# Recognition of a Pseudoalteromonas thioester dehydrase by a minibinder

Target sequence: MNNLTTHPEMLNVTKDEDTVTLLLNVTENISYFQGHFPDAPILAGVVQLDWAVNYAREHFVLTSAEVEEVQVLKFQNVIVPNSLITLRLIQKSPTKVVFEYESDKGSHASGRIVFEGA

Starting binder: MEKEEAKKKVEEIKEILKEIFEEEGLPEYAEYAFPLFFGVSPKVIEKNAERYLKILKEKAEEVREAVGFKYKPILKKNKYKITIED

This is the structural model for those sequences.
């Protein structure tokens, strides 16, 4: 089977006011695992960031789709194939969304996305 | 491997990734190449530093391809201005 994807499997979406919580299955057929690394696949930080940005655009009303800055970006624990990951997105303003990747193994990544103003 | 040797290898890994990002046309991201590439803290890599360093050296072409063809389009599309925490 060679059905590759560039995004995780969405298992659940919960919305509560300014917060969107996504339960993601980081399936092994995600193409970003290819060559990164043999026998030790790791989800790249840039991919974790890209997913957070894209989901923020999808779920929130923002002043712009264009990102101006990513603040306080932090990576911690590894995300490996077939991980179940909770991505929490919290809208702080029309231009700012905080994201947090977490699982039963702890924190994986977090940051604040600043979108361009109107 | 001694603690000091592992830290030296992590620093070498950081330098290799900086060079790769610069060579692939991402100089504005070179300072952040390690976190953007690995997506983990340096301490996670430190535990297996010799292994990762060996992979980066032996599989350099595959790493360059991942950066240039898979990650560069993401980074160029959005022109992120990044501030790293810790």

The site on the dehydrase combined a loop bearing His36 and Phe37, a helix containing Val46, and a strand running from Glu68 to Phe75. The 86-residue binder met the loop mainly with its second and third helices, laid its fourth against target Tyr32 and Val46, and paired its terminal strand with the target's. All structures and outcomes here were computed, and none was tested experimentally.

Every mutation was made in the binder, on the best design so far, called the parent.

## 1. p.Val40Ala

Binder Val40, in a loop, packed against target Val78. With p.Val40Ala, the binder was predicted to bind more strongly, and this variant became the parent.

Alanine still reached Val78. Elsewhere, binder Phe38 and Lys59 gained contact with target Ile42 and Pro38, respectively, and binder Tyr71 formed a hydrogen bond to target His36. Binder Gly39 lost its hydrogen bond to target Gln48, and binder Tyr52 left target Ile42. The smaller side chain may have let the binder settle more favorably.

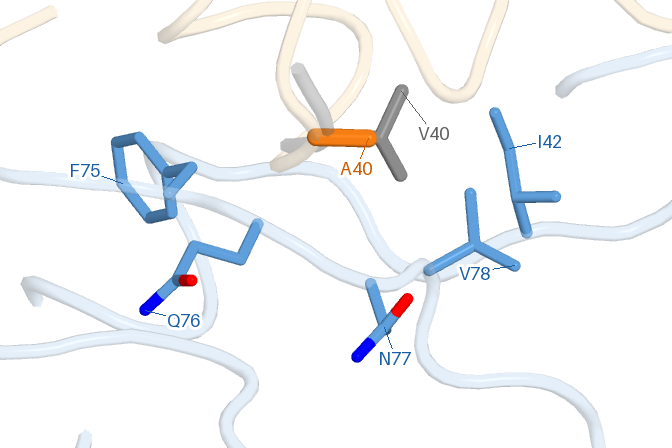
The site of p.Val40Ala, with the old side chain gray, the new one orange, and target Ile42 and Phe75 to Val78 blue. Each close-up shows one of several predicted models, with close polar atoms joined by dashes; only those that persist from model to model count as bonds in the text.

## 2. p.Tyr52Phe and p.Ile74Ala

Binder Tyr52, in helix 3, touched target Phe37, while Ile74, in helix 4, lay against target Tyr32, Val46 and Asp50. The modelled complex bearing both mutations was far looser than the parent's.

Phe52 kept Phe37 and added target Ile42, but Ala74 only grazed Asp50. Binder Lys70 also lost a hydrogen bond to the backbone of target Gln34. Lost hydrophobic packing at position 74 was a plausible cause, although this variant could not separate the mutations.

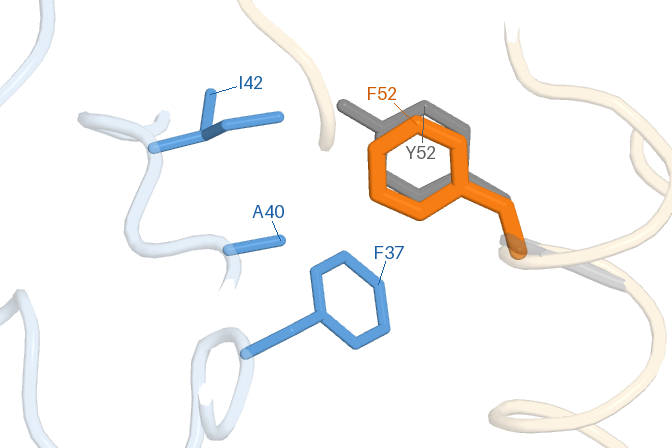
The site of p.Tyr52Phe, with target Phe37, Ala40 and Ile42.

## 3. p.Val44Gln

Binder Val44, in helix 3, rested on target Asn77. By prediction, p.Val44Gln left binding about as tight as before, and the parent stayed. Glutamine made the same contact, suggesting that this polar neighbor did not require a hydrophobic partner.

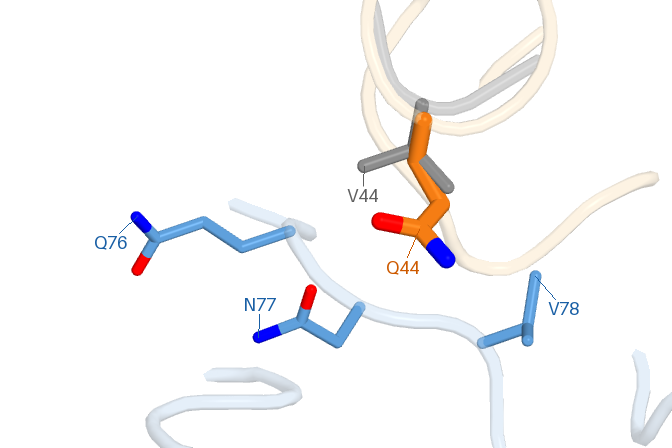
The site of p.Val44Gln, with target Gln76, Asn77 and Val78.

## 4. p.Lys79Met and p.Ile82Met

Binder Lys79, in a loop, brushed target Val67, and Ile82, in the terminal strand, packed on target Leu73. With both replaced by methionine, the binder was expected to bind about as strongly, and neither mutation was kept.

Met79 found no lasting contact, while Met82 lightly touched target Leu49, Val70 and Leu73. Strand pairing relies on backbone hydrogen bonds, which may explain the tolerance.

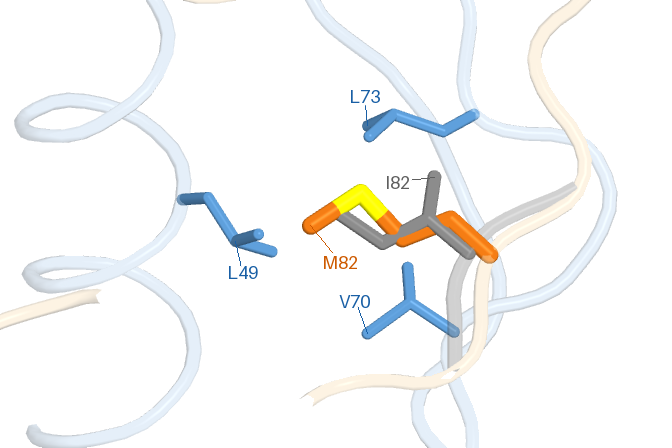
The site of p.Ile82Met, with target Leu49, Val70 and Leu73.

## 5. p.Phe38Met and p.Ala66Ile

Binder Phe38, in helix 2, packed on target Phe37 and Ile42, whereas Ala66, in helix 4, had no consistent target contact. The complex bearing both mutations was computed to be tighter, and this variant became the parent.

Met38 retained Phe37, and Ile66 reached target Gly35. Binder Tyr52 took up contact with target Ile42, and binder Leu36 packed on target Val46, though binder Lys70 lost its bond to target Gln34. Isoleucine may have filled space beside the glycine, or flexible methionine may have eased neighboring packing. Neither could be credited alone.

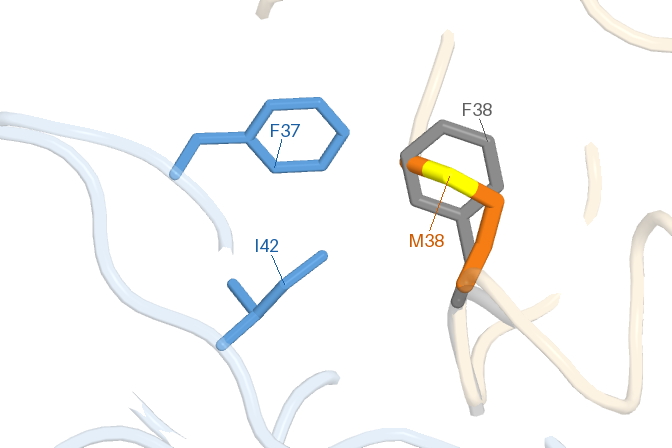
The site of p.Phe38Met, with target Phe37 and Ile42.

## 6. p.Pro35Tyr and p.Val44Gln

Binder Pro35, in helix 2, lay on target Phe75, and Val44 on target Asn77. Together, the mutations left predicted binding about as tight, so the parent stood.

Tyr35 kept the Phe75 contact, and Gln44 now hydrogen-bonded to Asn77, while packing of binder Leu36 on target Val46 and binder Arg51 on target Ala40 lapsed. The new bond may have gained little because both amides could otherwise bond to water.

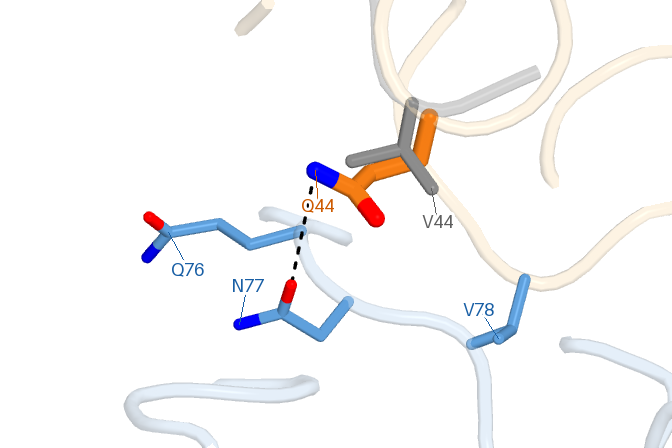
The site of p.Val44Gln, with target Gln76, Asn77 and Val78.

## 7. p.Lys59Asn

Binder Lys59, in the loop after helix 3, leaned on target Pro38. Given p.Lys59Asn, the binder was predicted to bind about as strongly, and the mutation was dropped. The shorter asparagine had no stable target contact, so the lysine's packing appeared dispensable.

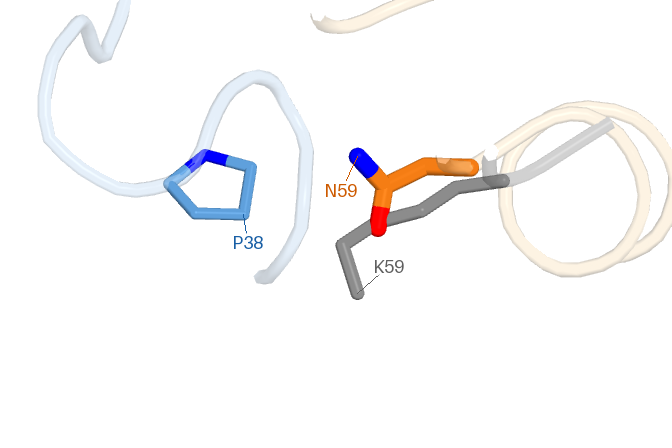
The site of p.Lys59Asn, with target Pro38.

## 8. p.Pro35Tyr

Binder Pro35, the partner of target Phe75, was now replaced alone. The modelled complex was about as tight as the parent's, which was retained. Tyrosine again packed on Phe75, and binder Leu36 again lost its packing on target Val46. Either ring apparently offered Phe75 an adequate surface.

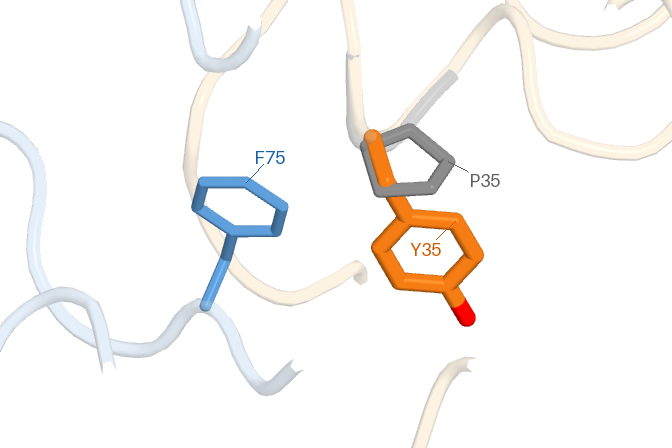
The site of p.Pro35Tyr, with target Phe75.

## 9. p.Arg51Lys

Binder Arg51, in helix 3, lay against target Asp39 and Ala40. In the prediction, p.Arg51Lys left the binder holding about as tightly, and it was not adopted. Lysine kept the positive charge but only skimmed both residues, suggesting that close packing here mattered little.

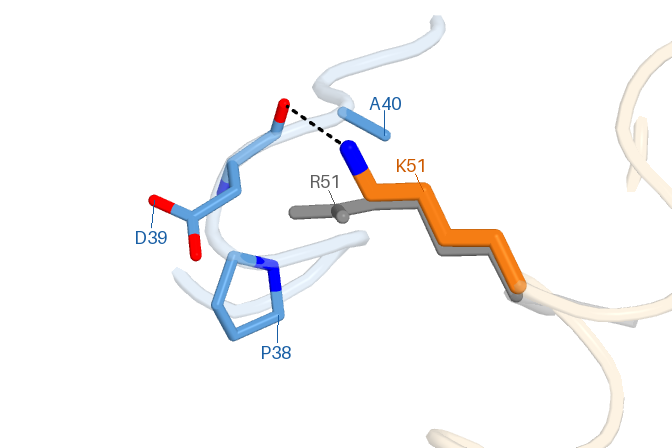
The site of p.Arg51Lys, with target Pro38, Asp39 and Ala40.

## 10. p.Leu56Ile

Binder Leu56, in helix 3, packed on target Phe37. With p.Leu56Ile, binding was expected to be about as strong, and the parent remained. Isoleucine preserved the contact, although neighboring binder Ile55 left target Pro38. The aromatic ring seemed to accept either branched hydrocarbon.

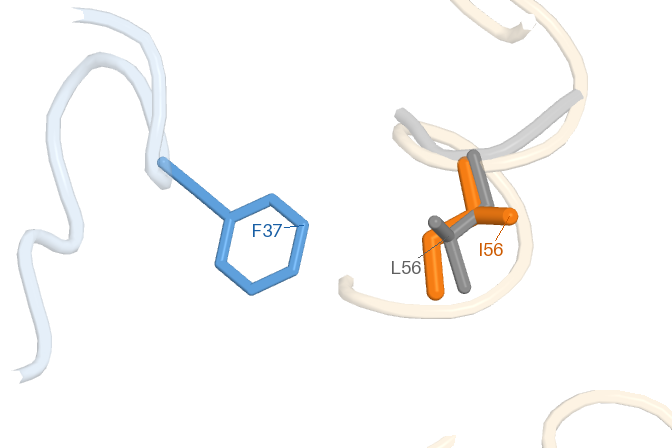
The site of p.Leu56Ile, with target Phe37.

## 11. p.Ser41His

Binder Ser41, in a loop, made backbone hydrogen bonds with the backbone of target Phe75 and Gln76. The complex bearing p.Ser41His was computed to be much like the parent's in strength, and the serine was kept. Histidine preserved those bonds and added packing on Gln76, so this position probably contributed chiefly through its main chain.

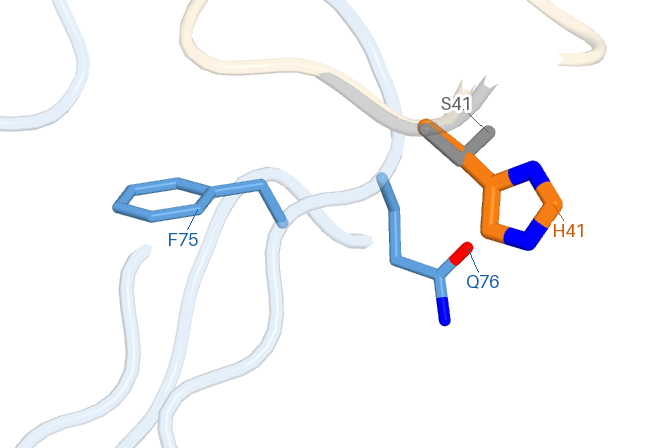
The site of p.Ser41His, with target Phe75 and Gln76.

## 12. p.Tyr52Phe

Binder Tyr52 touched target Phe37 and Ile42 in the current parent. On its own, p.Tyr52Phe left predicted binding about as tight, and it was not carried forward.

Phenylalanine held both contacts, so the hydroxyl seemed unnecessary. This pointed to p.Ile74Ala as the likelier cause of the large loss in variant 2, although the parents differed.

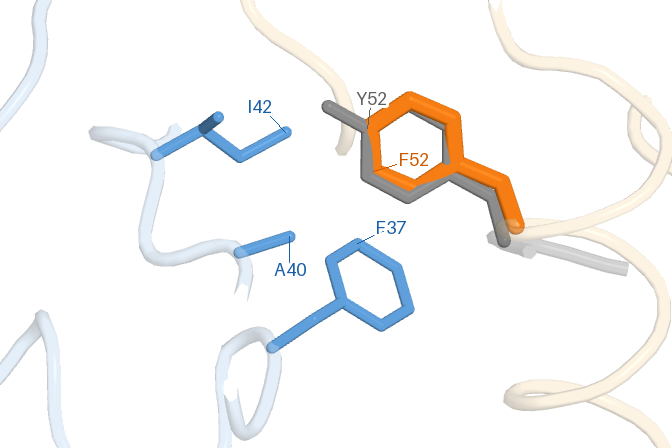
The site of p.Tyr52Phe, with target Phe37, Ala40 and Ile42.

## 13. p.Phe37Asn

Binder Phe37, in helix 2, packed on target His36 and the target's own Phe37, and its backbone hydrogen-bonded to His36. With p.Phe37Asn, the binder was predicted to bind far less strongly, and the mutation was discarded.

Asparagine left those partners for target Phe75, touching it and bonding to its backbone. Binder Tyr71 lost its bond to target His36, and binder Leu36 its packing on target Val46. A small amide evidently could not replace a broad nonpolar ring in this aromatic cluster.

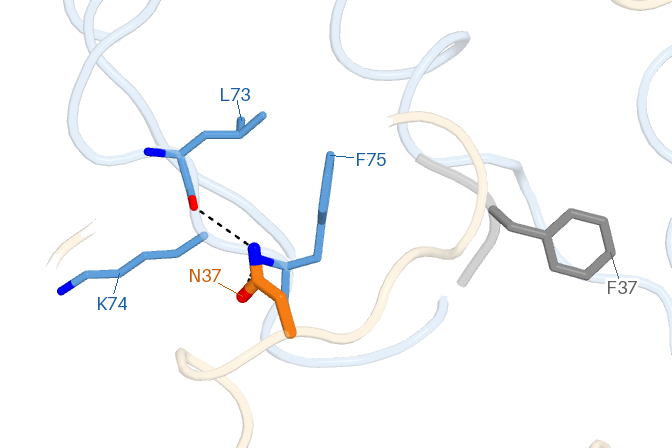
The site of p.Phe37Asn, with the old binder laid onto the new pose beside target Leu73, Lys74 and Phe75.

## 14. p.Arg51Phe

Binder Arg51 contacted target Asp39 and Ala40. The modelled complex bearing p.Arg51Phe was about as tight, leaving the parent in place. Phenylalanine packed on Ala40 but no longer on Asp39. Despite the nearby aspartate, a positive charge did not appear necessary.

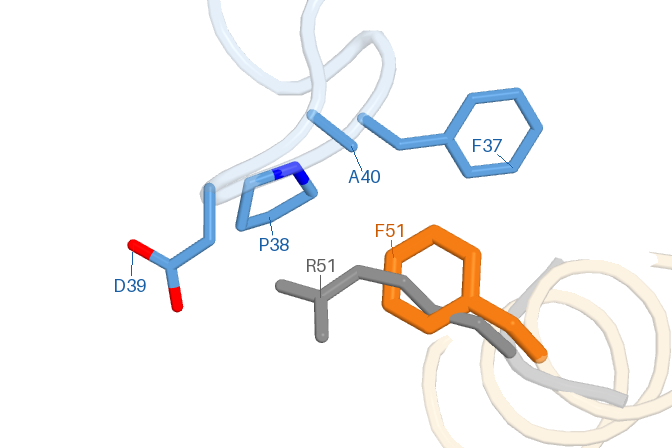
The site of p.Arg51Phe, with target Phe37, Pro38, Asp39 and Ala40.

## 15. p.Asn48Glu and p.Val63Ile

Neither binder Asn48, in helix 3, nor Val63, in helix 4, touched the target consistently. The pair of mutations left computed binding about as tight, and both were set aside. Glu48 stayed out of contact, while Ile63 reached target Phe37. Several binder side chains already covered that ring, so another may have added little.

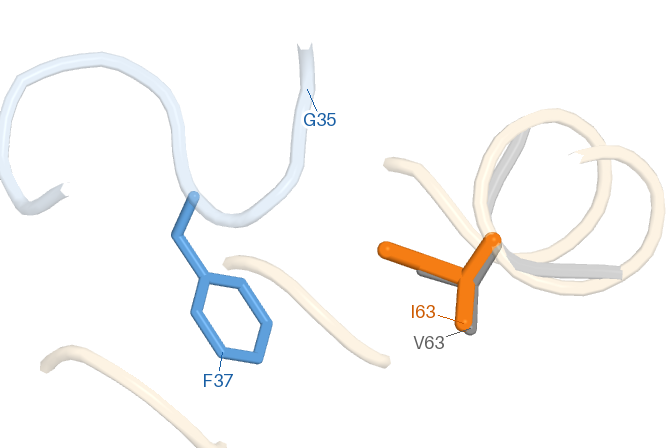
The site of p.Val63Ile, with target Gly35 and Phe37.

## 16. p.Pro42Glu and p.Arg51Phe

Binder Pro42, in helix 3, had no regular target partner, and Arg51 lay on target Asp39 and Ala40. With both mutations, the binder was expected to bind about as strongly, and the parent was kept.

Glu42 made no lasting contact, Phe51 again rested on Ala40, and binder Val44 left target Asn77. These changes were probably too peripheral to matter.

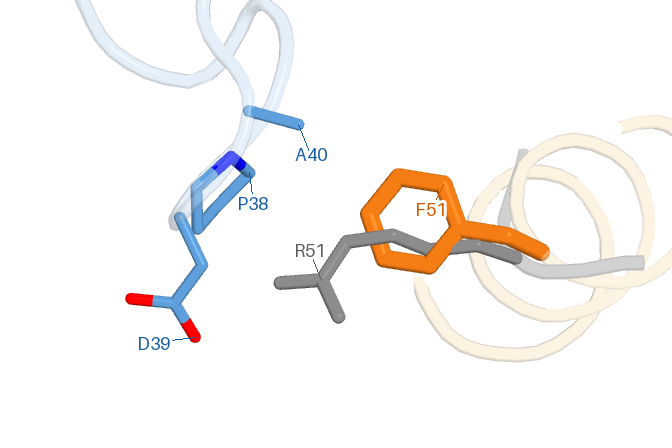
The site of p.Arg51Phe, with target Pro38, Asp39 and Ala40.

## 17. p.Leu36Arg and p.Ile66Tyr

Binder Leu36, in helix 2, packed on target Val46 and made backbone hydrogen bonds with target Gly45 and Val46. Binder Ile66 lay on target Gly35. The complex bearing both mutations was predicted to be far looser, and the parent stood.

Arg36 kept the backbone bonds but lost the packing. Tyr66 spread over target Tyr32, Gln34, Gly35 and His36 and bonded to the backbone of Tyr32, while binder Tyr71 lost its packing on target Tyr32 and Val47. A charge beside nonpolar Val46, crowding by the new ring, or both could have been responsible.

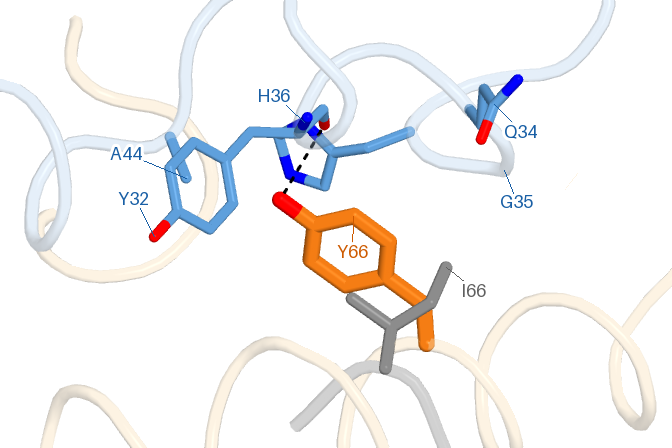
The site of p.Ile66Tyr, with target Tyr32, Gln34, Gly35, His36 and Ala44.

## 18. p.Leu56Asp

Binder Leu56 lay against target Phe37. By prediction, p.Leu56Asp left the binder binding less tightly, and it was not kept.

Aspartate made no sustained target contact. Binder Tyr52 also left target Phe37 and met target Ala40, and binder Ile55 lost target Pro38. Since isoleucine had been tolerated, the position appeared to need a hydrophobic side chain, which a short, charged one could not replace.

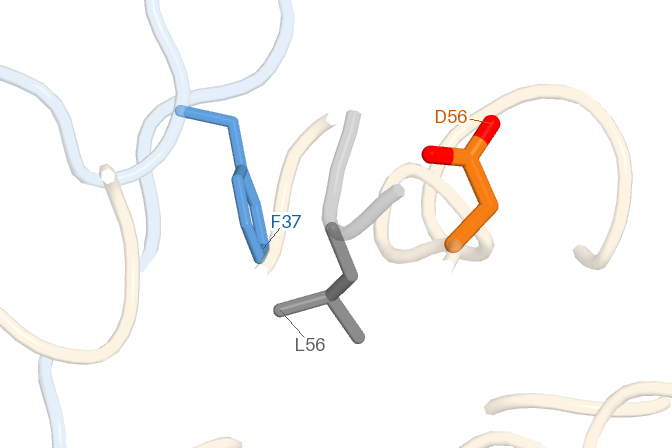
The site of p.Leu56Asp, with target Phe37.

## The final design and the target's preferences

The best design was variant 5, carrying p.Phe38Met, p.Val40Ala and p.Ala66Ile. It was predicted to bind more strongly than the starting binder, with a confidently modelled interface.

Final binder: MEKEEAKKKVEEIKEILKEIFEEEGLPEYAEYAFPLFMGASPKVIEKNAERYLKILKEKAEEVREIVGFKYKPILKKNKYKITIED

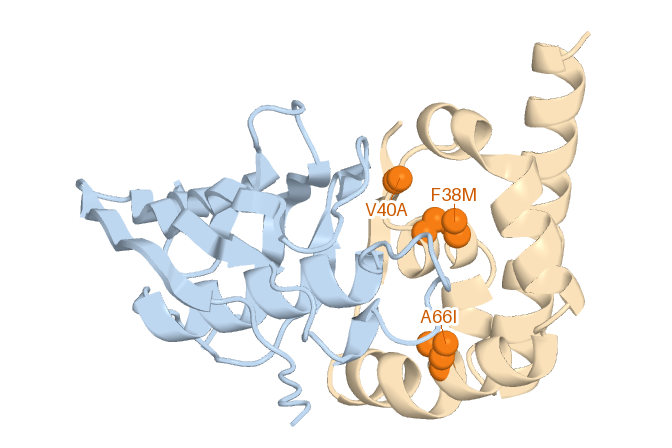
The whole final complex, with the target pale blue, the binder pale orange, and side chains that differ from the start as orange spheres.

The predictions favored nonpolar cover for target His36 and Phe37: an aromatic ring at binder position 37, leucine or isoleucine at 56, and tyrosine or phenylalanine at 52. They also favored alanine over valine at binder position 40, and Met38 with Ile66 as a pair. A sizeable hydrophobic residue at binder position 74, against target Tyr32 and Val46, appeared important, although it was never varied alone.

The final model also held binder Tyr71 against target Tyr32, His36 and Val46, and binder Tyr80 on a nonpolar patch around target Leu49 and Val53, but neither was mutated. Backbone hydrogen bonds came from binder Leu36, Ser41 and the terminal strand. Binder positions 35, 41, 44, 51 and 59 accepted the substitutions tried without predicted gain.

The changes to avoid, on these predictions, were asparagine at binder position 37, aspartate at 56, the pairing of Arg36 with Tyr66, and probably alanine at 74. New contacts alone did not ensure tighter predicted binding, and preserving the hydrophobic center of the interface appeared to matter more.